Designing a nanobody against a glutaredoxin family protein

The helical site on this glutaredoxin family protein poses a mixed chemical problem. Charged and polar side chains lie beside hydrophobic ones, so a binder must cover nonpolar surface while making up for the water it strips from polar groups.

Target sequence: MPNITLTLIGKPSCHLCDDARLVVNDVVAQLHSADSPAIDPGVSRLIVRELSIETDRALFDEYWEQIPVLLINGKVHNFWRIDPVRLTNSLKELL

Starting nanobody (VHH): QVQLQESGGGLVQAGGSLRLSCAGSGRTDNIAVMAWFRQAPGKEREFVSSIWILLGRTVYRDSVKGRFTIARDNAANAVYLQMNSLKPEDTAVYYCAAREFGRPYDYWGQGTQVTVSS

Structure prediction before any mutation:
Amino acid sequence: MPNITLTLIGKPSCHLCDDARLVVNDVVAQLHSADSPAIDPGVSRLIVRELSIETDRALFDEYWEQIPVLLINGKVHNFWRIDPVRLTNSLKELL
Amino acid sequence: QVQLQESGGGLVQAGGSLRLSCAGSGRTDNIAVMAWFRQAPGKEREFVSSIWILLGRTVYRDSVKGRFTIARDNAANAVYLQMNSLKPEDTAVYYCAAREFGRPYDYWGQGTQVTVSS
């Protein structure tokens, strides 16, 4: 099974970006819960990374008005506020 | 915003069982986790068990694994904690708590007393 990559694009000192990070981490933690062992192997394919528009000109040019942006496998999933129910459902479909 | 009400506490002999219930009301659509905490006299409040509402995944404090079961009651919009093989060290006030995705536990019930006698 190929990896599933969550990419959160934002910048430092960004309140909405901080909020989005906390929501994404919680959705992923839900999938990782230790007392549900049938699900643990799928979580090992989930990669979460953050990128900054301050260090990447192409990201700045494309996303500066829209951060935070969450991509799933390179495709835009949400802008600004992350809907945790929608994100959970999207990840379930890929796992 | 979210109100939580515990029930089911009481006095039970060691080895016995109790079932705690927590009914949530108000704006519950953003609740990510419901949990049970407990506090014995003179001790800090401690985590007991939690359940992720969307997927039903559960977490337990090591000392209660195999004895306690947390579950969501889909028909009653309630979360319960089945406590089996109770020990005197389980004696505490049990609190229901809830939190939204990305937030700390902001919502707490009033607590229900559980007393386990020898």
């Amino acid at each position: 099974m190929p990896n599933i990559t969550l990419t959160l694009i934002g910048k430092p000192s960004c309140h909405l970006c901080d909020d989005a990070r906390l929501v994404v981490n919680d959705v992923v933690a839900q999938l990782h819960s230790a007392d549900s062992p049938a699900i643990d192997p799928g979580v090992s394919r989930l990669i979460v990374r953050e990128l900054s528009i301050e260090t990447d000109r192409a990201l700045f040019d494309e996303y500066w008005e829209q951060i935070p942006v969450l991509l799933i496998n390179g495709k835009v999933h949400n802008f600004w506020r992350i809907d945790p129910v929608r994100l959970t459902n999207s990840l379930k479909e890929l796992l | 915003q979210v109100q939580l009400q515990e029930s089911g506490g009481g006095l039970v002999q060691a080895g016995g069982s109790l079932r705690l219930s927590c009914a949530g009301s108000g704006r519950t659509d953003n609740i990510a986790v419901m949990a049970w905490f407990r506090q014995a006299p003179g001790k800090e409040r401690e985590f007991v068990s939690s359940i992720w509402i969307l997927l039903g995944r559960t977490v337990y404090r090591d000392s209660v694994k195999g004895r306690f079961t947390i579950a969501r009651d889909n028909a009653a919009n309630a979360v319960y904690l089945q406590m089996n093989s109770l020990k005197p060290e389980d004696t505490a006030v049990y609190y229901c708590a809830a939190r939204e995705f990305g937030r700390p536990y902001d919502y707490w019930g009033q607590g229900t007393q559980v007393t386990v006698s020898s």

All structures and shifts in binding described here come from computation, and none has been checked by experiment. Residues are numbered sequentially along each chain, not by an antibody scheme. Each round alters the parent sequence, the best design so far, and its changes carry forward only if predicted affinity is higher.

Round 1. What happens when the binder changes from L to K at position 55, in CDR2?

Result: Predicted affinity is much lower. L55 lies against target Q30, L31, T88 and K92, and its backbone hydrogen-bonds to Q30. The variant cannot be placed reliably, but a positive charge plausibly sits badly beside nonpolar L31 and positive K92.

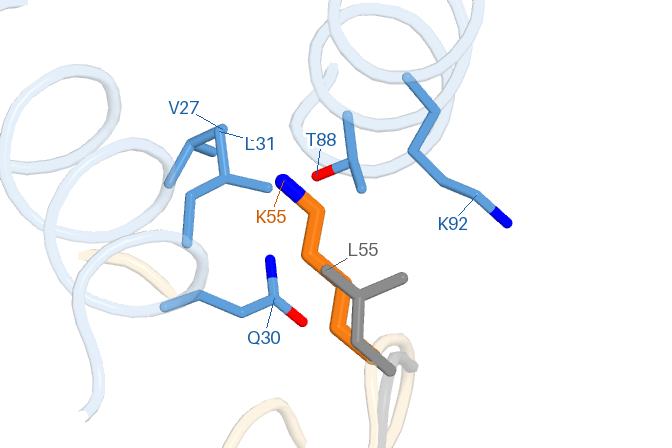
L to K at position 55, laid onto the parent pose, with the old side chain gray, the new one orange and target Q30, L31, T88 and K92 blue. These views use one predicted model apiece and draw its polar contacts as dashes; some don't hold up in repeat predictions, and the text doesn't count them.

Round 2. What comes of pairing W to A at position 52 in CDR2 with P to G at position 104 in CDR3?

Result: The pair has far lower predicted affinity, and its binding geometry is uncertain. W52 covers target D26, A29 and Q30, whereas P104 makes no consistent contact. Losing the large ring is a likely cause, though this round cannot separate the changes.

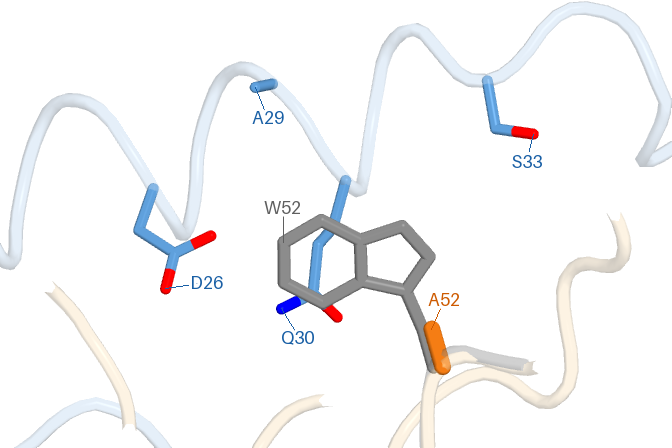
W to A at position 52, beside target D26, A29, Q30 and S33.

Round 3. How does R to N at position 99, in CDR3, fare?

Result: Much lower affinity is predicted, with no dependable model of the complex. R99 forms a salt bridge with target D26, which the shorter, neutral asparagine cannot reproduce.

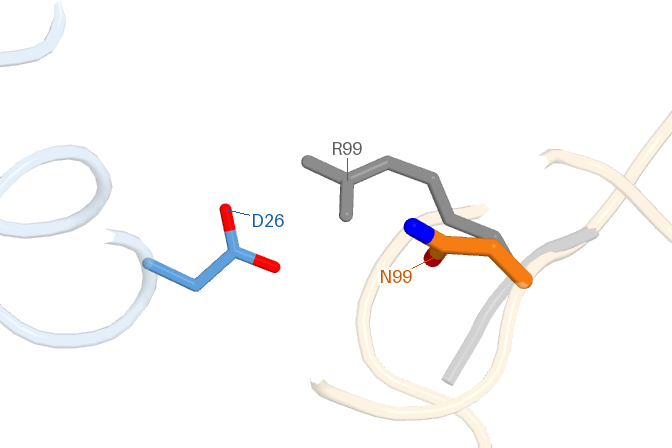
R to N at position 99, laid onto the parent pose near target D26.

Round 4. What does W to A at position 52 do alone?

Result: Predicted affinity is again far lower, and the pose is unresolved. This change is therefore damaging by itself, probably because a methyl group cannot span target D26, A29 and Q30 as the indole ring does.

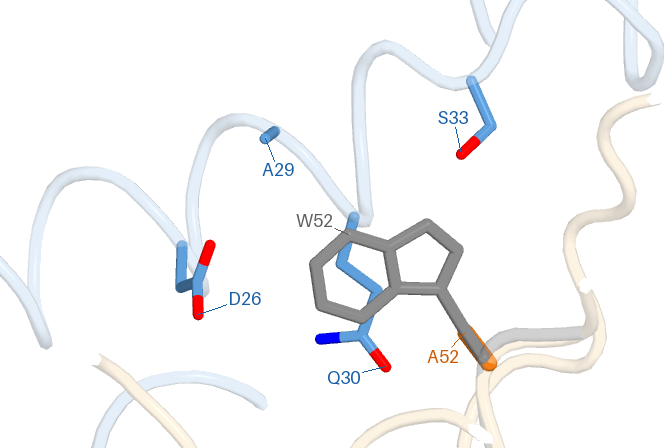
W to A at position 52, laid onto the parent pose by target D26, A29, Q30 and S33.

Round 5. What follows from L to Y at position 55 with F to M at position 101, in CDR3?

Result: Together they give much lower predicted affinity and no trustworthy pose. F101 rests against target D26, V27, Q30 and P84. Flexible methionine may fit there less well, or tyrosine may crowd the place L55 holds near target L31 and T88.

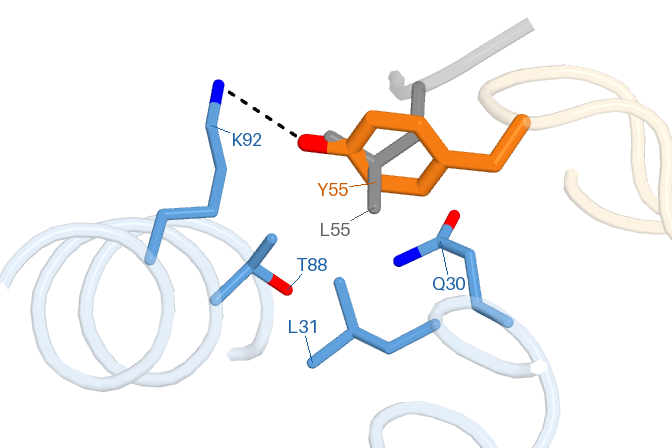
L to Y at position 55, among target Q30, L31, T88 and K92.

Round 6. What about L to S at position 54, in CDR2, with F to Y at position 101?

Result: Predicted affinity is far lower, and the new contacts cannot be established. L54 meets target V85 and T88, and serine offers them much less nonpolar surface. Tyrosine adds a hydroxyl to the ring near target V27 and P84. Either change could be responsible.

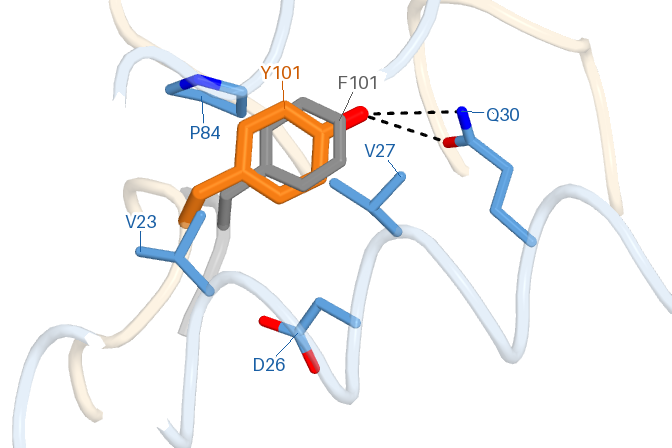
F to Y at position 101, near target V23, D26, V27, Q30 and P84.

Round 7. How does the binder respond to F to I at position 101?

Result: Its predicted affinity is much lower, and it finds no clear placement. Isoleucine is hydrophobic too, so the contact with target D26, V27, Q30 and P84 seems to depend on the size or flatness of a ring.

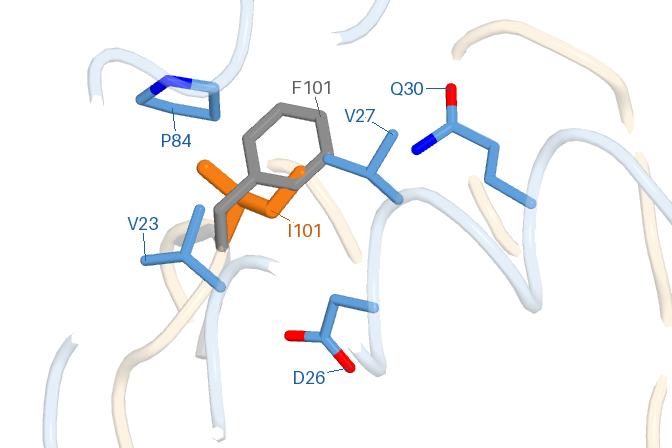
F to I at position 101, near target V23, D26, V27, Q30 and P84.

Round 8. What is the effect of R to D at position 57, in CDR2?

Result: Predicted affinity is lower. Both residues contact target S33, but binder L55 loses its contact with target L31. The charge reversal may shift the loop.

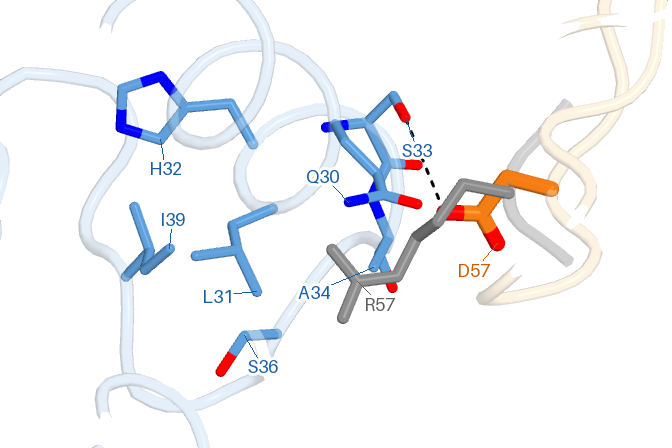
R to D at position 57, with target residues including Q30, L31, S33 and S36.

Round 9. Where does L to P at position 54 lead?

Result: It leads to far lower predicted affinity and an uncertain pose. Proline lacks leucine's reach toward target V85 and T88, and its constrained backbone may distort CDR2.

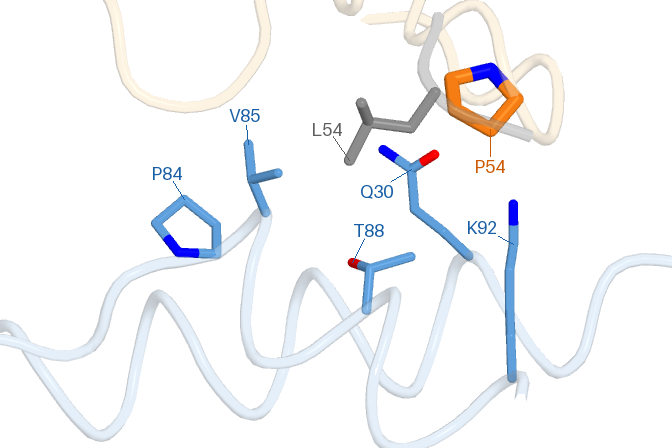
L to P at position 54, by target Q30, P84, V85, T88 and K92.

Round 10. What happens with L to I at position 54 plus V to I at position 59, both in CDR2?

Result: The variant has lower predicted affinity. I54 keeps the contact with target V85 but loses T88, while I59 just brushes target D35, where V59 has no steady partner. Altered branching at position 54 may explain the loss, though neither change is tested alone.

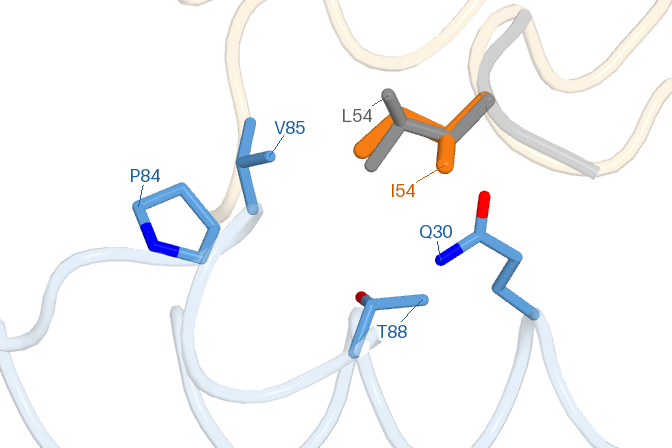
L to I at position 54, by target Q30, P84, V85 and T88.

Round 11. How does W to L at position 52 compare with the parent sequence?

Result: Predicted affinity is much lower, with no reliable pose. Like alanine, leucine appears too small to replace tryptophan's broad face over target D26, A29 and Q30.

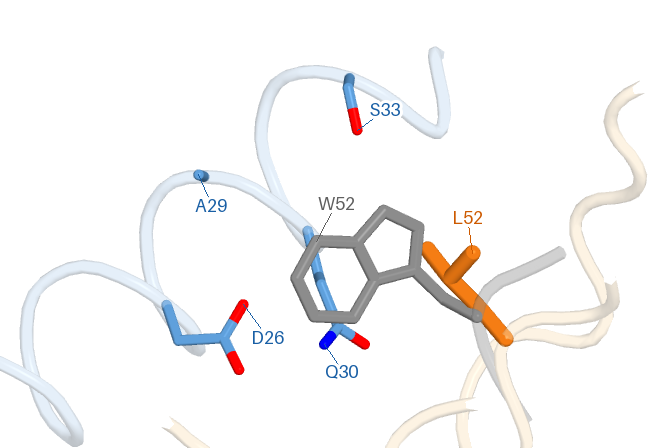
W to L at position 52, beside target D26, A29, Q30 and S33.

Round 12. What do R to V at position 99 and R to T at position 103 do in CDR3?

Result: They leave predicted affinity far lower and the complex poorly defined. Both remove positive charge near target D26, which R99 bridges and R103 only grazes. The lost salt bridge fits round 3, but the share of each change is unknown.

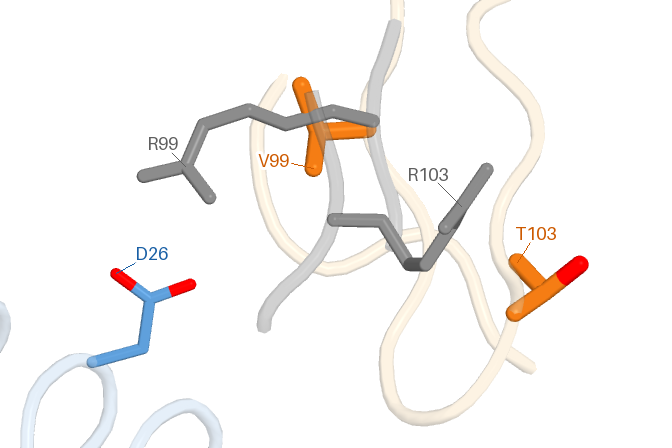
R to V at position 99 and R to T at position 103, laid onto the parent pose near target D26.

Round 13. What is the effect of E to W at position 100, in CDR3?

Result: Predicted affinity is higher, and W100 joins the parent sequence. Old and new residues alike only skim target D26, so their contacts do not explain the gain. Removing a negative charge near that aspartate is one possibility.

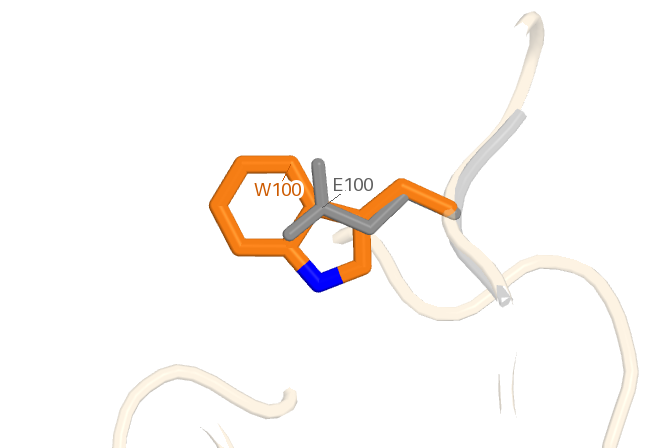
E to W at position 100, with no target residue close enough to be drawn.

Round 14. How does L to F at position 54 fare?

Result: Against the new parent sequence, predicted affinity is much lower. F54 still meets target V85 but loses leucine's contact with T88, suggesting that a rigid ring has the wrong shape for this spot.

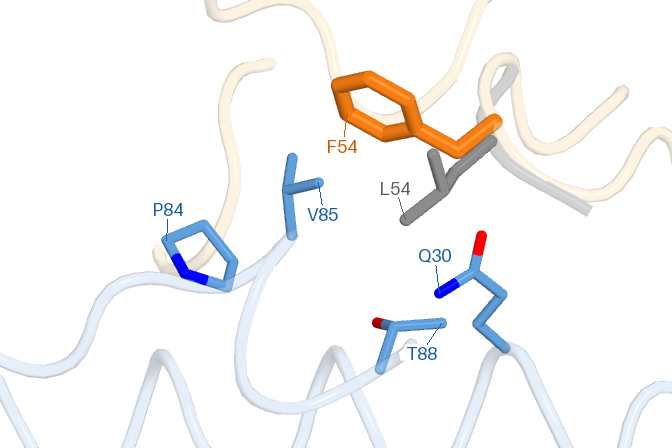
L to F at position 54, by target Q30, P84, V85 and T88.

Round 15. What follows from R to G at position 57?

Result: Higher affinity is predicted, so G57 is kept. In the current parent's model, R57 hydrogen-bonds to the backbone of target Q30 and S36, lies against L31, S33 and S36, and forms a salt bridge with D40. G57 merely grazes S33, and binder Y60 and K65 lose their respective hydrogen bond and salt bridge to target D35. Binder L54, however, gains a contact with target Q30. Glycine may let CDR2 settle better, but the contacts alone do not account for the gain.

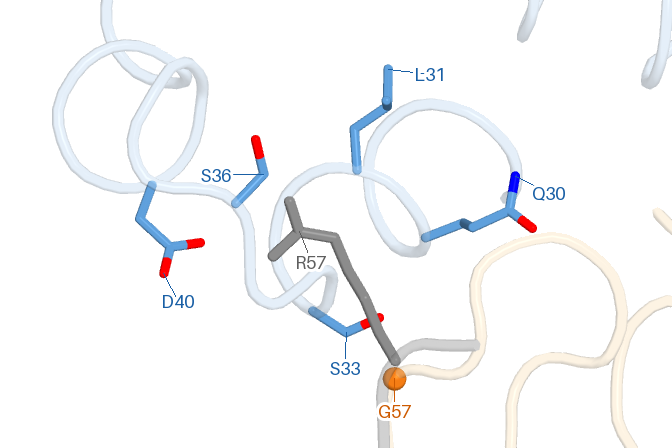
R to G at position 57, with target Q30, L31, S33, S36 and D40.

Round 16. What comes of T to A at position 58, in CDR2, with F to W at position 101?

Result: The pair gives higher predicted affinity, and both changes stay. A58 lightly touches target S33, whereas T58 has no consistent contact. W101 keeps target D26, V27 and P84 but gives up Q30, and binder L55 loses target L31. The larger ring may cover its patch better, although neither change can be credited separately.

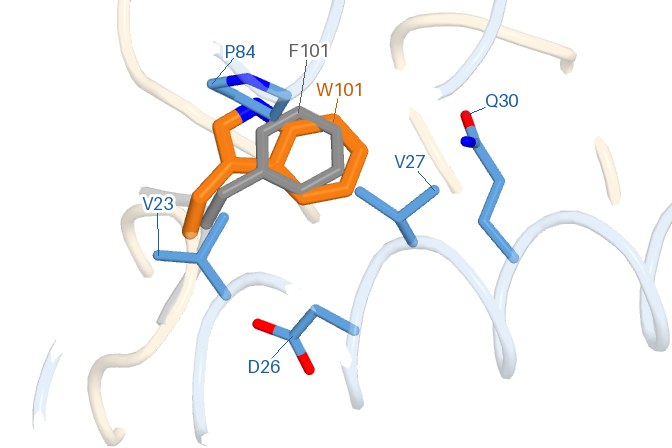
F to W at position 101, near target V23, D26, V27, Q30 and P84.

The best design carries G57, A58, W100 and W101. Its predicted affinity is far higher than that of the starting nanobody, and its interface is modelled with confidence.

Final sequence: QVQLQESGGGLVQAGGSLRLSCAGSGRTDNIAVMAWFRQAPGKEREFVSSIWILLGGAVYRDSVKGRFTIARDNAANAVYLQMNSLKPEDTAVYYCAARWWGRPYDYWGQGTQVTVSS

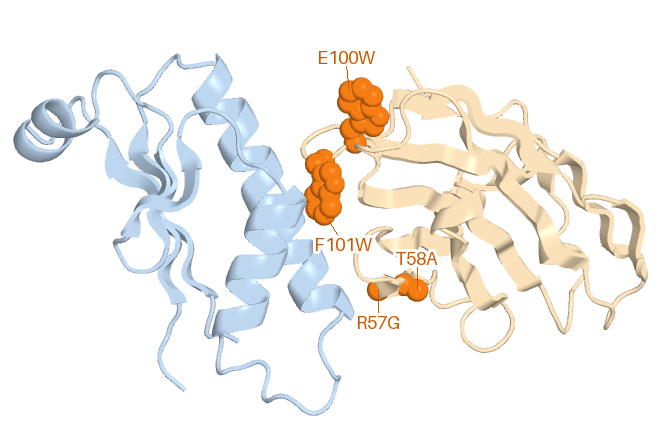
The final complex, with the target pale blue, the binder pale orange and the side chains that differ from the start as orange spheres.

The predictions favor an interface carried by binder positions 52, 54, 55, 99, 101 and 102. In CDR2, that means a broad tryptophan at 52 over target D26, A29 and Q30, a leucine at 54 against Q30, V85 and T88, and a leucine at 55 against Q30, T88 and K92. In CDR3, it means a positive arginine at 99 paired with target D26, and an aromatic ring at 101 over D26, V27 and P84. Backbone hydrogen bonds run from binder L55 to target Q30 and from binder G102 to target D26.

At the edges, the predictions prefer glycine to arginine or aspartate at binder position 57, and tryptophan to glutamate at 100. They argue against shrinking 52, reshaping 54, putting lysine at 55, removing the charge at 99 or using an aliphatic side chain at 101.